The target was the ribonuclease P protein component from Planctomycetia.

Target sequence: MVDPTSHRFGREKRIRKRAEFDRVYQSNVYVADEVLVVRGCRGETTRLGLSVSRKVGNAVERNRWKRRIREVFRLAYDRLPQGLDLVVRPRKGATCDFDLIASSLPLLAQRIARHLERTDG

Starting nanobody (both chains numbered sequentially): QVQLQESGGGLVQPGGSLRLSCAASGSTDGIVSMGWYRQAPGKQRELVAAIYTIGFTLYADSVKGRFTISRDNAKNTVYLQMNSLKPEDTAVYYCTAKFWRSPSKYWGQGTQVTVSS

Folding the sequences together gives this model.
Amino acid sequence: MVDPTSHRFGREKRIRKRAEFDRVYQSNVYVADEVLVVRGCRGETTRLGLSVSRKVGNAVERNRWKRRIREVFRLAYDRLPQGLDLVVRPRKGATCDFDLIASSLPLLAQRIARHLERTDG
Amino acid sequence: QVQLQESGGGLVQPGGSLRLSCAASGSTDGIVSMGWYRQAPGKQRELVAAIYTIGFTLYADSVKGRFTISRDNAKNTVYLQMNSLKPEDTAVYYCTAKFWRSPSKYWGQGTQVTVSS
């Protein structure tokens, strides 16, 4: 191990199982801006699930969205609220632009956290 | 409609430091990120550093550990602290701003940084 400060997107930070996605959707907590829709519920750590439908484009465009959202998540991880399972979806018609995603995801995650605090209290 | 005004460039010896400033004025609502690009003679513009909503930052590999970007939210001003400057940092440095609804970045006029003995 040669990089103790690596910001790699490991498997433990991914939502993989259908039941995990379903729990996030069942929370009915979501926020959106012009670029992304983010749904969330509480979890043990902060993890990312992706929901990139065929409506946003062909396979190349969908993979570009997935790659850029993952990169932003990885790079911003230390700035994200912890303890959230987040499912992220591009808005239909949104531009797949790194700077826009990098401004959107951390802010929307904070809004999810605030929403959950209000519903818990 | 947004105006970006850079300052702080100049001539400095290797190992020296400079601080660049960029003030955004005019129609600043909707800025999602600000940053710095640079262009050396005969080369393409390259990202140096960017700062996004909530203070998230990015740096080019060539400047990590030497340059620090920061923002004064009250003044819509970003700064680039450049330490341990090298001759290869010689370039025109451009301030940029990105808006939510804009397909392209806005650019300042540029400020020259020259690192030489």

All structures and effects on binding below were computed predictions, not measurements.

## Design 1: T53A

The binder's Thr53, in CDR2, only grazed target Ser103. T53A was predicted to strengthen binding greatly. Ala53 made the same marginal contact, so the contacts did not explain the gain, though a smaller side chain may have let the loop settle more easily. This design became the template, the base for further substitutions.

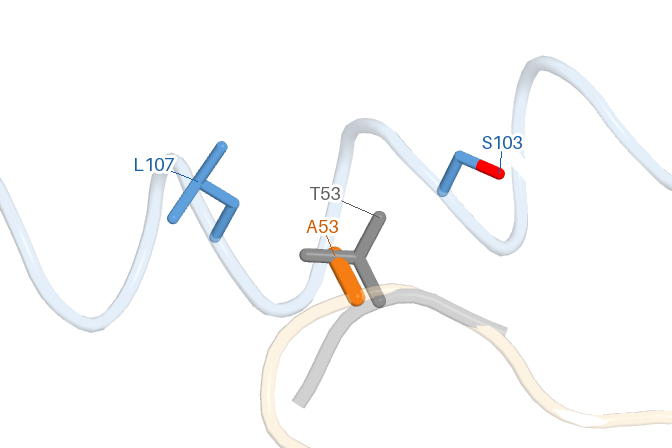
T53A beside target Ser103 and Leu107, with the old side chain gray, the new one orange and target residues blue. Throughout, dashed lines are the polar contacts of just the one model drawn; a bond that most other predictions lack is treated as absent in the text.

## Design 2: I54F+F56L+L58D

In CDR2, Ile54 lay against target Pro106 and Leu107, its backbone hydrogen-bonded to Arg79. Phe56 touched target Leu75, Ala76 and Ala102, and Leu58 touched Leu75 and Phe98. The variant's predicted affinity was far below the template's. No reliable pose emerged. Placing a charge on this hydrophobic patch while reshaping two neighbors may have spoiled the fit, but the effects could not be separated.

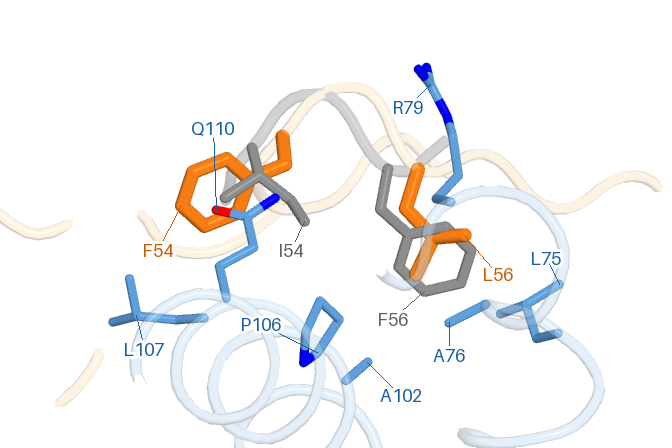
F56L and I54F with target Leu75, Ala76, Arg79, Ala102, Pro106 and Leu107.

## Design 3: Y52R+F56I+K105E

The binder's Tyr52 (CDR2) hydrogen-bonded to target Asp99 and rested against it and Ala102. Phe56 covered the target's Leu75 patch, and Lys105 (CDR3) formed a salt bridge with Asp99. Engineered into the template, these substitutions loosened modelled binding sharply. The complex could not be placed with confidence. Two partners of Asp99 had changed at once, and Glu105 could plausibly have repelled it.

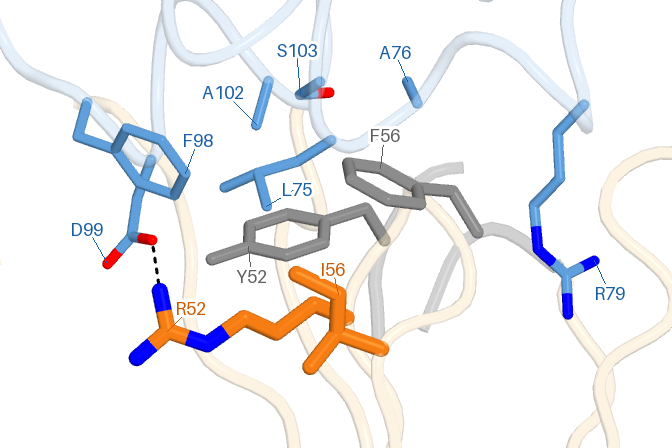
Y52R and F56I with target Leu75, Ala76, Phe98, Asp99 and Ala102.

## Design 4: F56H

The ring of binder Phe56 sat on target Leu75, Ala76 and Ala102. F56H was predicted to be strongly detrimental to binding. His56 hydrogen-bonded to the target's Ala102 backbone and touched Pro106, and the pose shifted. Binder Asp61 gained a salt bridge to target Arg74, but binder Val32 lost its hold on Ser103. The polar ring probably suited this nonpolar surface poorly.

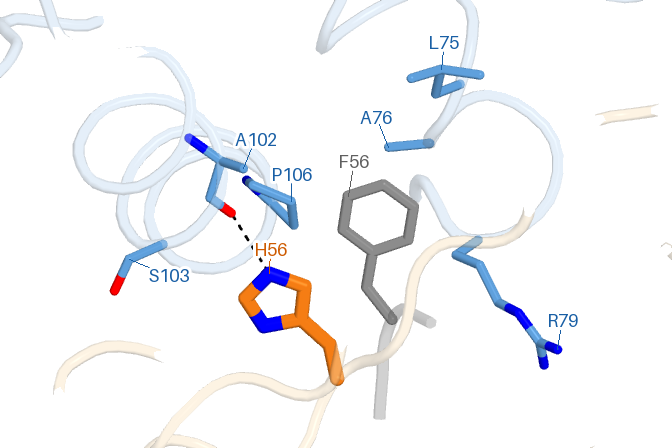
F56H with target Leu75, Ala76, Ala102 and Pro106.

## Design 5: V32G+Y52L+G55Q

Val32, in CDR1, touched target Ser103 and hydrogen-bonded to it through the backbone. Binder Tyr52 engaged target Asp99, while Gly55 (CDR2) only brushed Arg79. The three substitutions weakened computed binding severely. No dependable pose was found. Leucine could not replace the tyrosine's hydrogen bond, and glycine may have made CDR1 too flexible, though neither change was isolated.

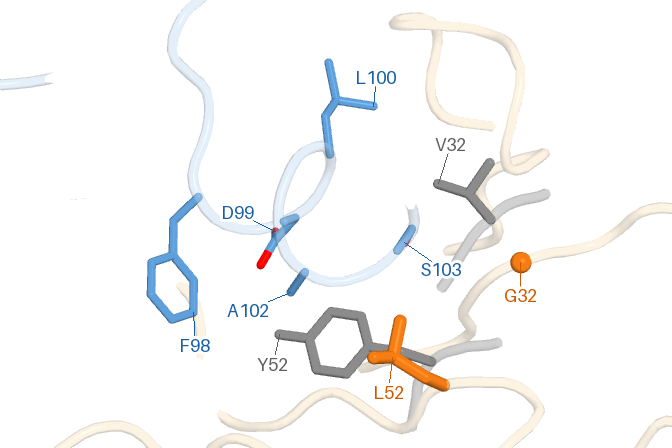
Y52L and V32G with target Phe98, Asp99, Leu100, Ala102 and Ser103.

## Design 6: F56L

This design changed only binder Phe56, the partner of target Leu75, Ala76 and Ala102. Expected affinity was much lower than the template's. The model settled on no convincing pose. Leucine kept the hydrophobic character, so this template seemingly also depended on the ring's size or shape.

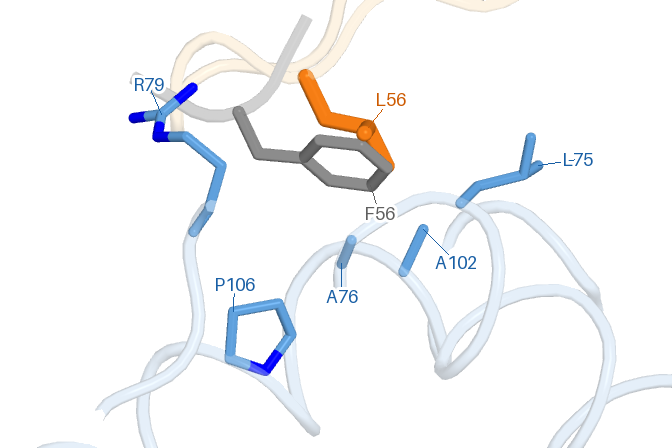
F56L with target Leu75, Ala76, Arg79, Ala102 and Pro106.

## Design 7: R101S

Arg101, in CDR3, formed a salt bridge with Glu34 in a target loop. Introduced into the template, R101S loosened predicted binding greatly. Ser101 found no stable partner. Binder Thr57 gained a hydrogen bond to target Arg79, while Val32 lost Ser103 and Ile54 lost Pro106. The long, charged arginine had probably helped hold the whole binder in register.

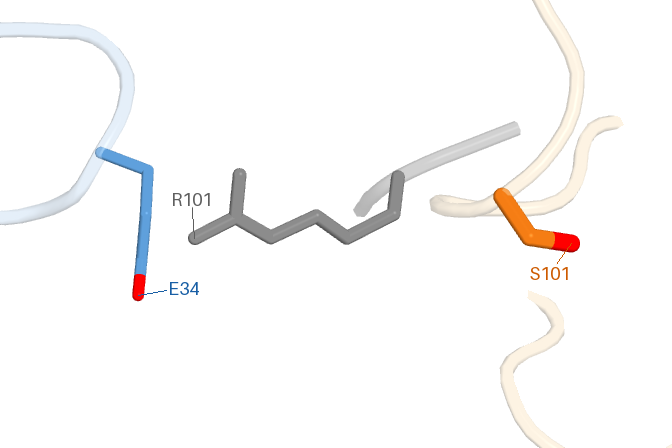
R101S with target Glu34.

## Design 8: Y52F

Binder Tyr52 hydrogen-bonded to target Asp99 and leaned on it and Ala102. Y52F was predicted to be highly detrimental. Phe52 kept both packing contacts but lost the hydrogen bond, and binder Trp100 slipped off target Ser104. Since only a hydroxyl had been removed, its bond to the carboxylate was the likely missing element.

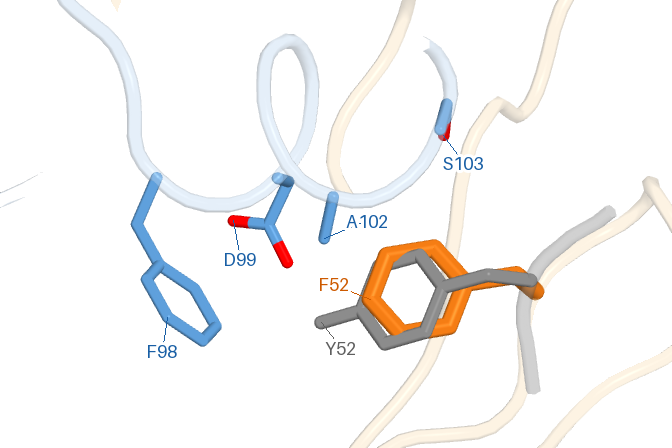
Y52F with target Phe98, Asp99, Ala102 and Ser103.

## Design 9: F99Q

The binder's Phe99, in CDR3, scarcely reached target Leu100. F99Q left computed binding about as it was. Gln99 was equally peripheral, which probably explained why exchanging an aromatic ring for an amide mattered so little. The substitution was not carried forward.

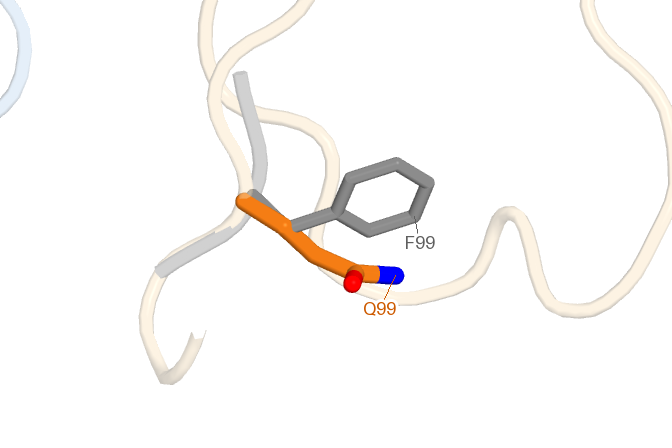
F99Q, with no target residue close enough to be drawn.

## Design 10: V32Q+Y52K+K98R

Binder Val32 held target Ser103, and Tyr52 bonded to Asp99. Lys98, in CDR3, formed a salt bridge with target Asp97 and lay along Leu100. Predicted affinity fell far below the template's. The pose was too uncertain to interpret. Loss of the tyrosine could have sufficed, so the design said little about the other two substitutions.

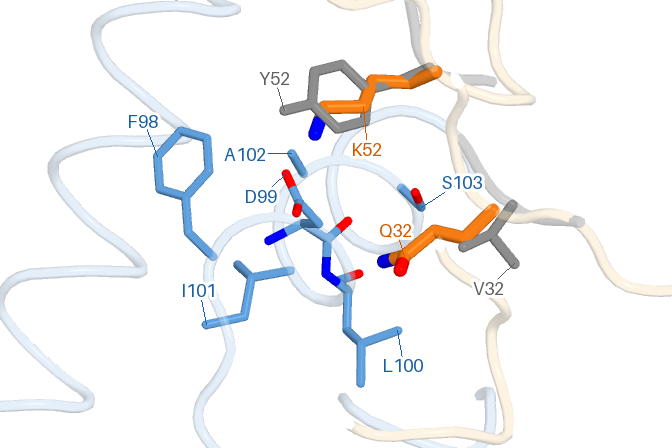
Y52K and V32Q, laid onto the template's pose, with target Phe98, Asp99, Leu100, Ala102 and Ser103.

## Design 11: L58P

Binder Leu58 rested on target Leu75 and Phe98. Built into the template, L58P loosened modelled binding drastically. Pro58 kept no lasting contact with the target. Proline lacks a backbone NH and restricts the chain, so it may also have distorted the strand leaving CDR2.

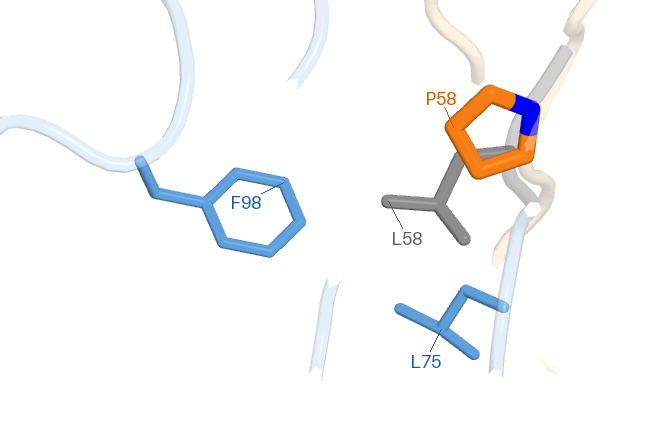
L58P with target Leu75 and Phe98.

## Design 12: S33A+K98Q+K105E

Ser33, in CDR1, skimmed target Asp99 and Ser103, while binder Lys98 and Lys105 paired with target Asp97 and Asp99, respectively. The combination was predicted to be very harmful to binding. It yielded no trustworthy pose. Removing both positive charges and adding a negative one beside two aspartates seemed the likeliest cause.

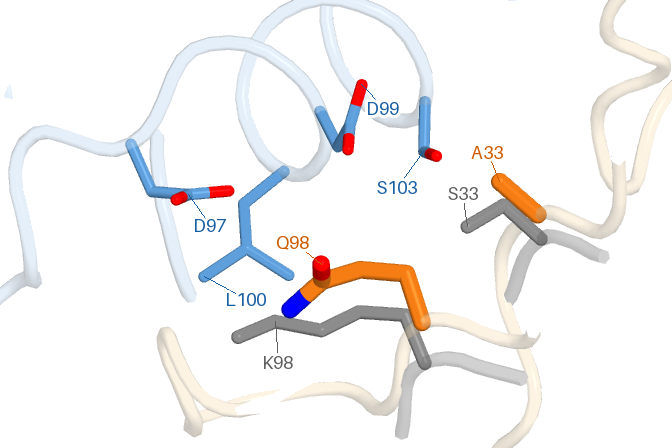
K98Q and S33A with target Asp97, Asp99, Leu100 and Ser103.

## Design 13: I54V+F56L+R101T

Binder Ile54 contacted target Arg79, Pro106 and Leu107, Phe56 covered the Leu75 patch, and Arg101 paired with Glu34. These substitutions greatly weakened predicted binding. The pose shifted, leaving Val54 barely in reach of target Ser103 and Leu56 on Ala76, Arg79, Ala102 and Pro106. Thr101 had no steady partner, and binder Val32 lost Ser103. The resemblance to R101S suggested a role for the missing salt bridge, although F56L alone had also been costly.

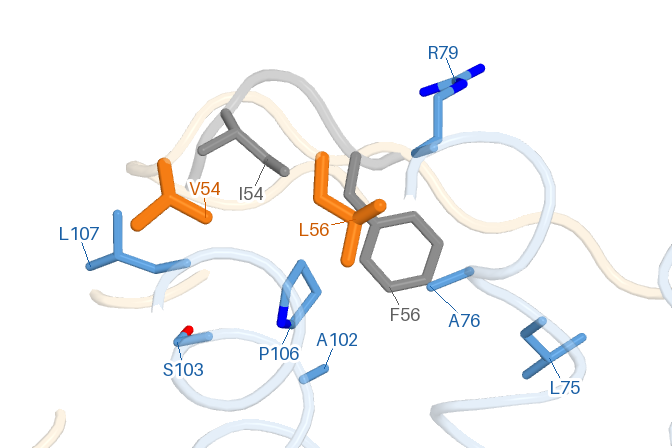
F56L and I54V with target Leu75, Ala76, Arg79, Ala102, Ser103 and Pro106.

## Design 14: G55D

Binder Gly55 lay at the edge of contact with target Arg79. The G55D variant's computed affinity was higher than the template's. Asp55 still only brushed Arg79, but binder Val32 gained contact with target Leu100, and Ala53 settled onto Ser103. No salt bridge appeared, so longer-range attraction to the arginine or a steadier turn may have helped. This design became the template.

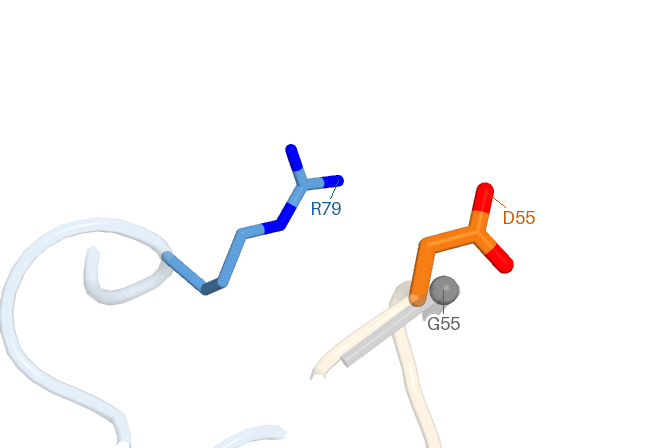
G55D with target Arg79.

## Design 15: V32A+I54V+F56L

Binder Val32 touched target Leu100 and bonded to Ser103. Ile54 lay on target Arg79 and Pro106, with a backbone bond to the former, and Phe56 covered Leu75, Ala76 and Ala102. Engineered into the template, these substitutions tightened predicted binding. Ala32 kept the Ser103 bond, Val54 touched Pro106 and Gln110, and Leu56 touched Ala76 and Ala102.

The contacts alone did not explain the gain. Unlike design 13, this one had Ala32, Asp55 and Arg101 alongside the same two CDR2 substitutions, suggesting that the smaller side chains depended on their context. All three substitutions were kept.

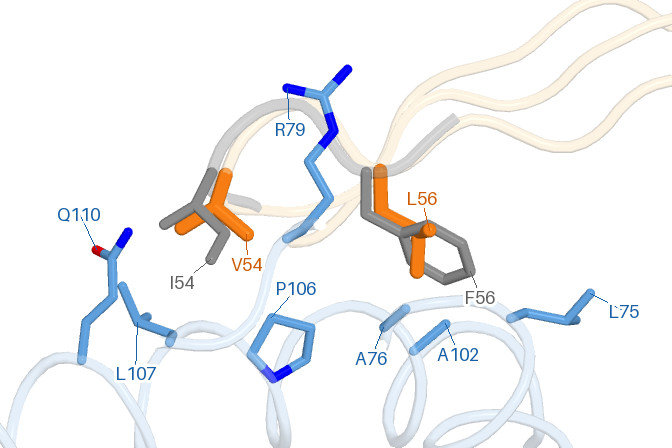
F56L and I54V with target Leu75, Ala76, Arg79, Ala102, Pro106 and Gln110.

## Design 16: Y52F+F99I+W100Y

Binder Tyr52 bonded to target Asp99, and Phe99 grazed Leu100. Trp100, in CDR3, spanned target Val35, Leu100, Ser103 and Ser104. The combination was predicted to be severely detrimental. Phe52 lost the hydrogen bond, Ile99 stayed marginal, and Tyr100 reached neither serine. The smaller ring may have added to the cost already seen for Y52F.

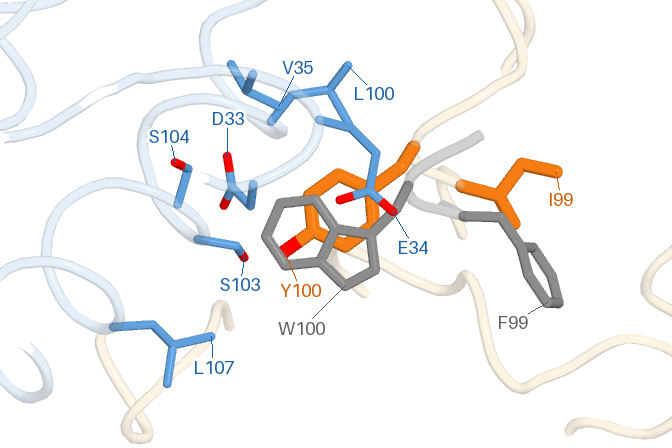
W100Y and F99I with target Val35, Leu100, Ser103 and Ser104.

## Design 17: S33A+V54L+L58N

Binder Ser33 barely met target Asp99 and Ser103, Val54 touched Pro106 and Gln110, and Leu58 touched Phe98. These substitutions strengthened modelled binding. Ala33 rested on target Asp99 and Asn58 on Leu75. Leu54 added Leu107 and regained the backbone bond to Arg79, while binder Tyr52 picked up Phe98 and Leu56 picked up Leu75. Leucine's longer reach plausibly filled the helical surface better, though no substitution could be credited alone. This design became the template.

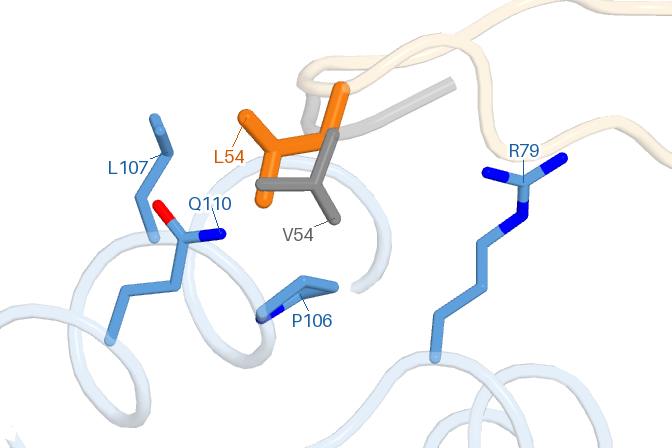
V54L with target Arg79, Pro106, Leu107 and Gln110.

## Design 18: Y52F+A53R+L56I

Binder Tyr52 bonded to target Asp99 amid Phe98, Ala102 and Ser103. Ala53 touched target Ser103 and Leu107, with a backbone bond to the serine, and Leu56 touched Leu75, Ala76, Arg79 and Ala102. Predicted affinity was lower than the template's. Arg53 preserved the alanine's contacts, Ile56 traded Ala102 for Pro106, and Phe52 again lost the hydrogen bond, the most likely cause. The template was retained.

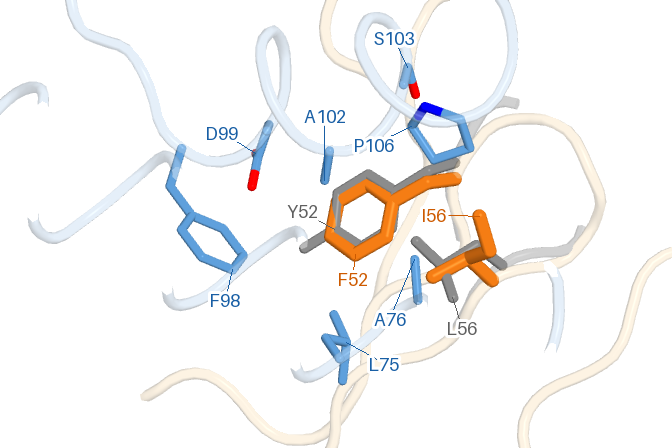
Y52F and L56I with target Leu75, Ala76, Phe98, Asp99, Ala102 and Pro106.

## What the predictions favored

Design 17 was the best overall, with a confidently modelled interface and much stronger predicted binding than the start. It carried V32A+S33A+T53A+I54L+G55D+F56L+L58N.

Final sequence: QVQLQESGGGLVQPGGSLRLSCAASGSTDGIAAMGWYRQAPGKQRELVAAIYALDLTNYADSVKGRFTISRDNAKNTVYLQMNSLKPEDTAVYYCTAKFWRSPSKYWGQGTQVTVSS

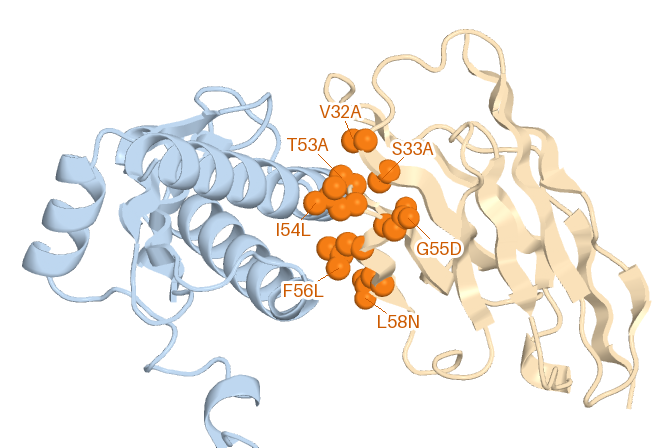
The final complex, with the target pale blue, the binder pale orange and side chains that differ from the start as orange spheres.

The predictions favored a binder that met the target's acidic residues with positive charges: Lys98 for Asp97, Lys105 for Asp99 and Arg101 for Glu34, the last being the only one tested alone. They also favored tyrosine at binder position 52, hydrogen-bonded to Asp99. The broad ring of binder Trp100 covered target Val35, Leu100, Ser103 and Ser104.

Against the target's helices, the preferred binder had alanines at 32 and 53, both backbone-bonded to Ser103, and another at 33. Hydrophobic side chains at 54 and 56 covered the Pro106/Leu107 and Leu75/Ala76/Ala102 patches, with aspartate at 55 near Arg79. Leucine at 56 was favored only alongside other changes, while binder position 99 tolerated glutamine.

The predictions argued against removing the Tyr52 hydroxyl or the CDR3 positive charges, and against histidine at 56 or proline at 58.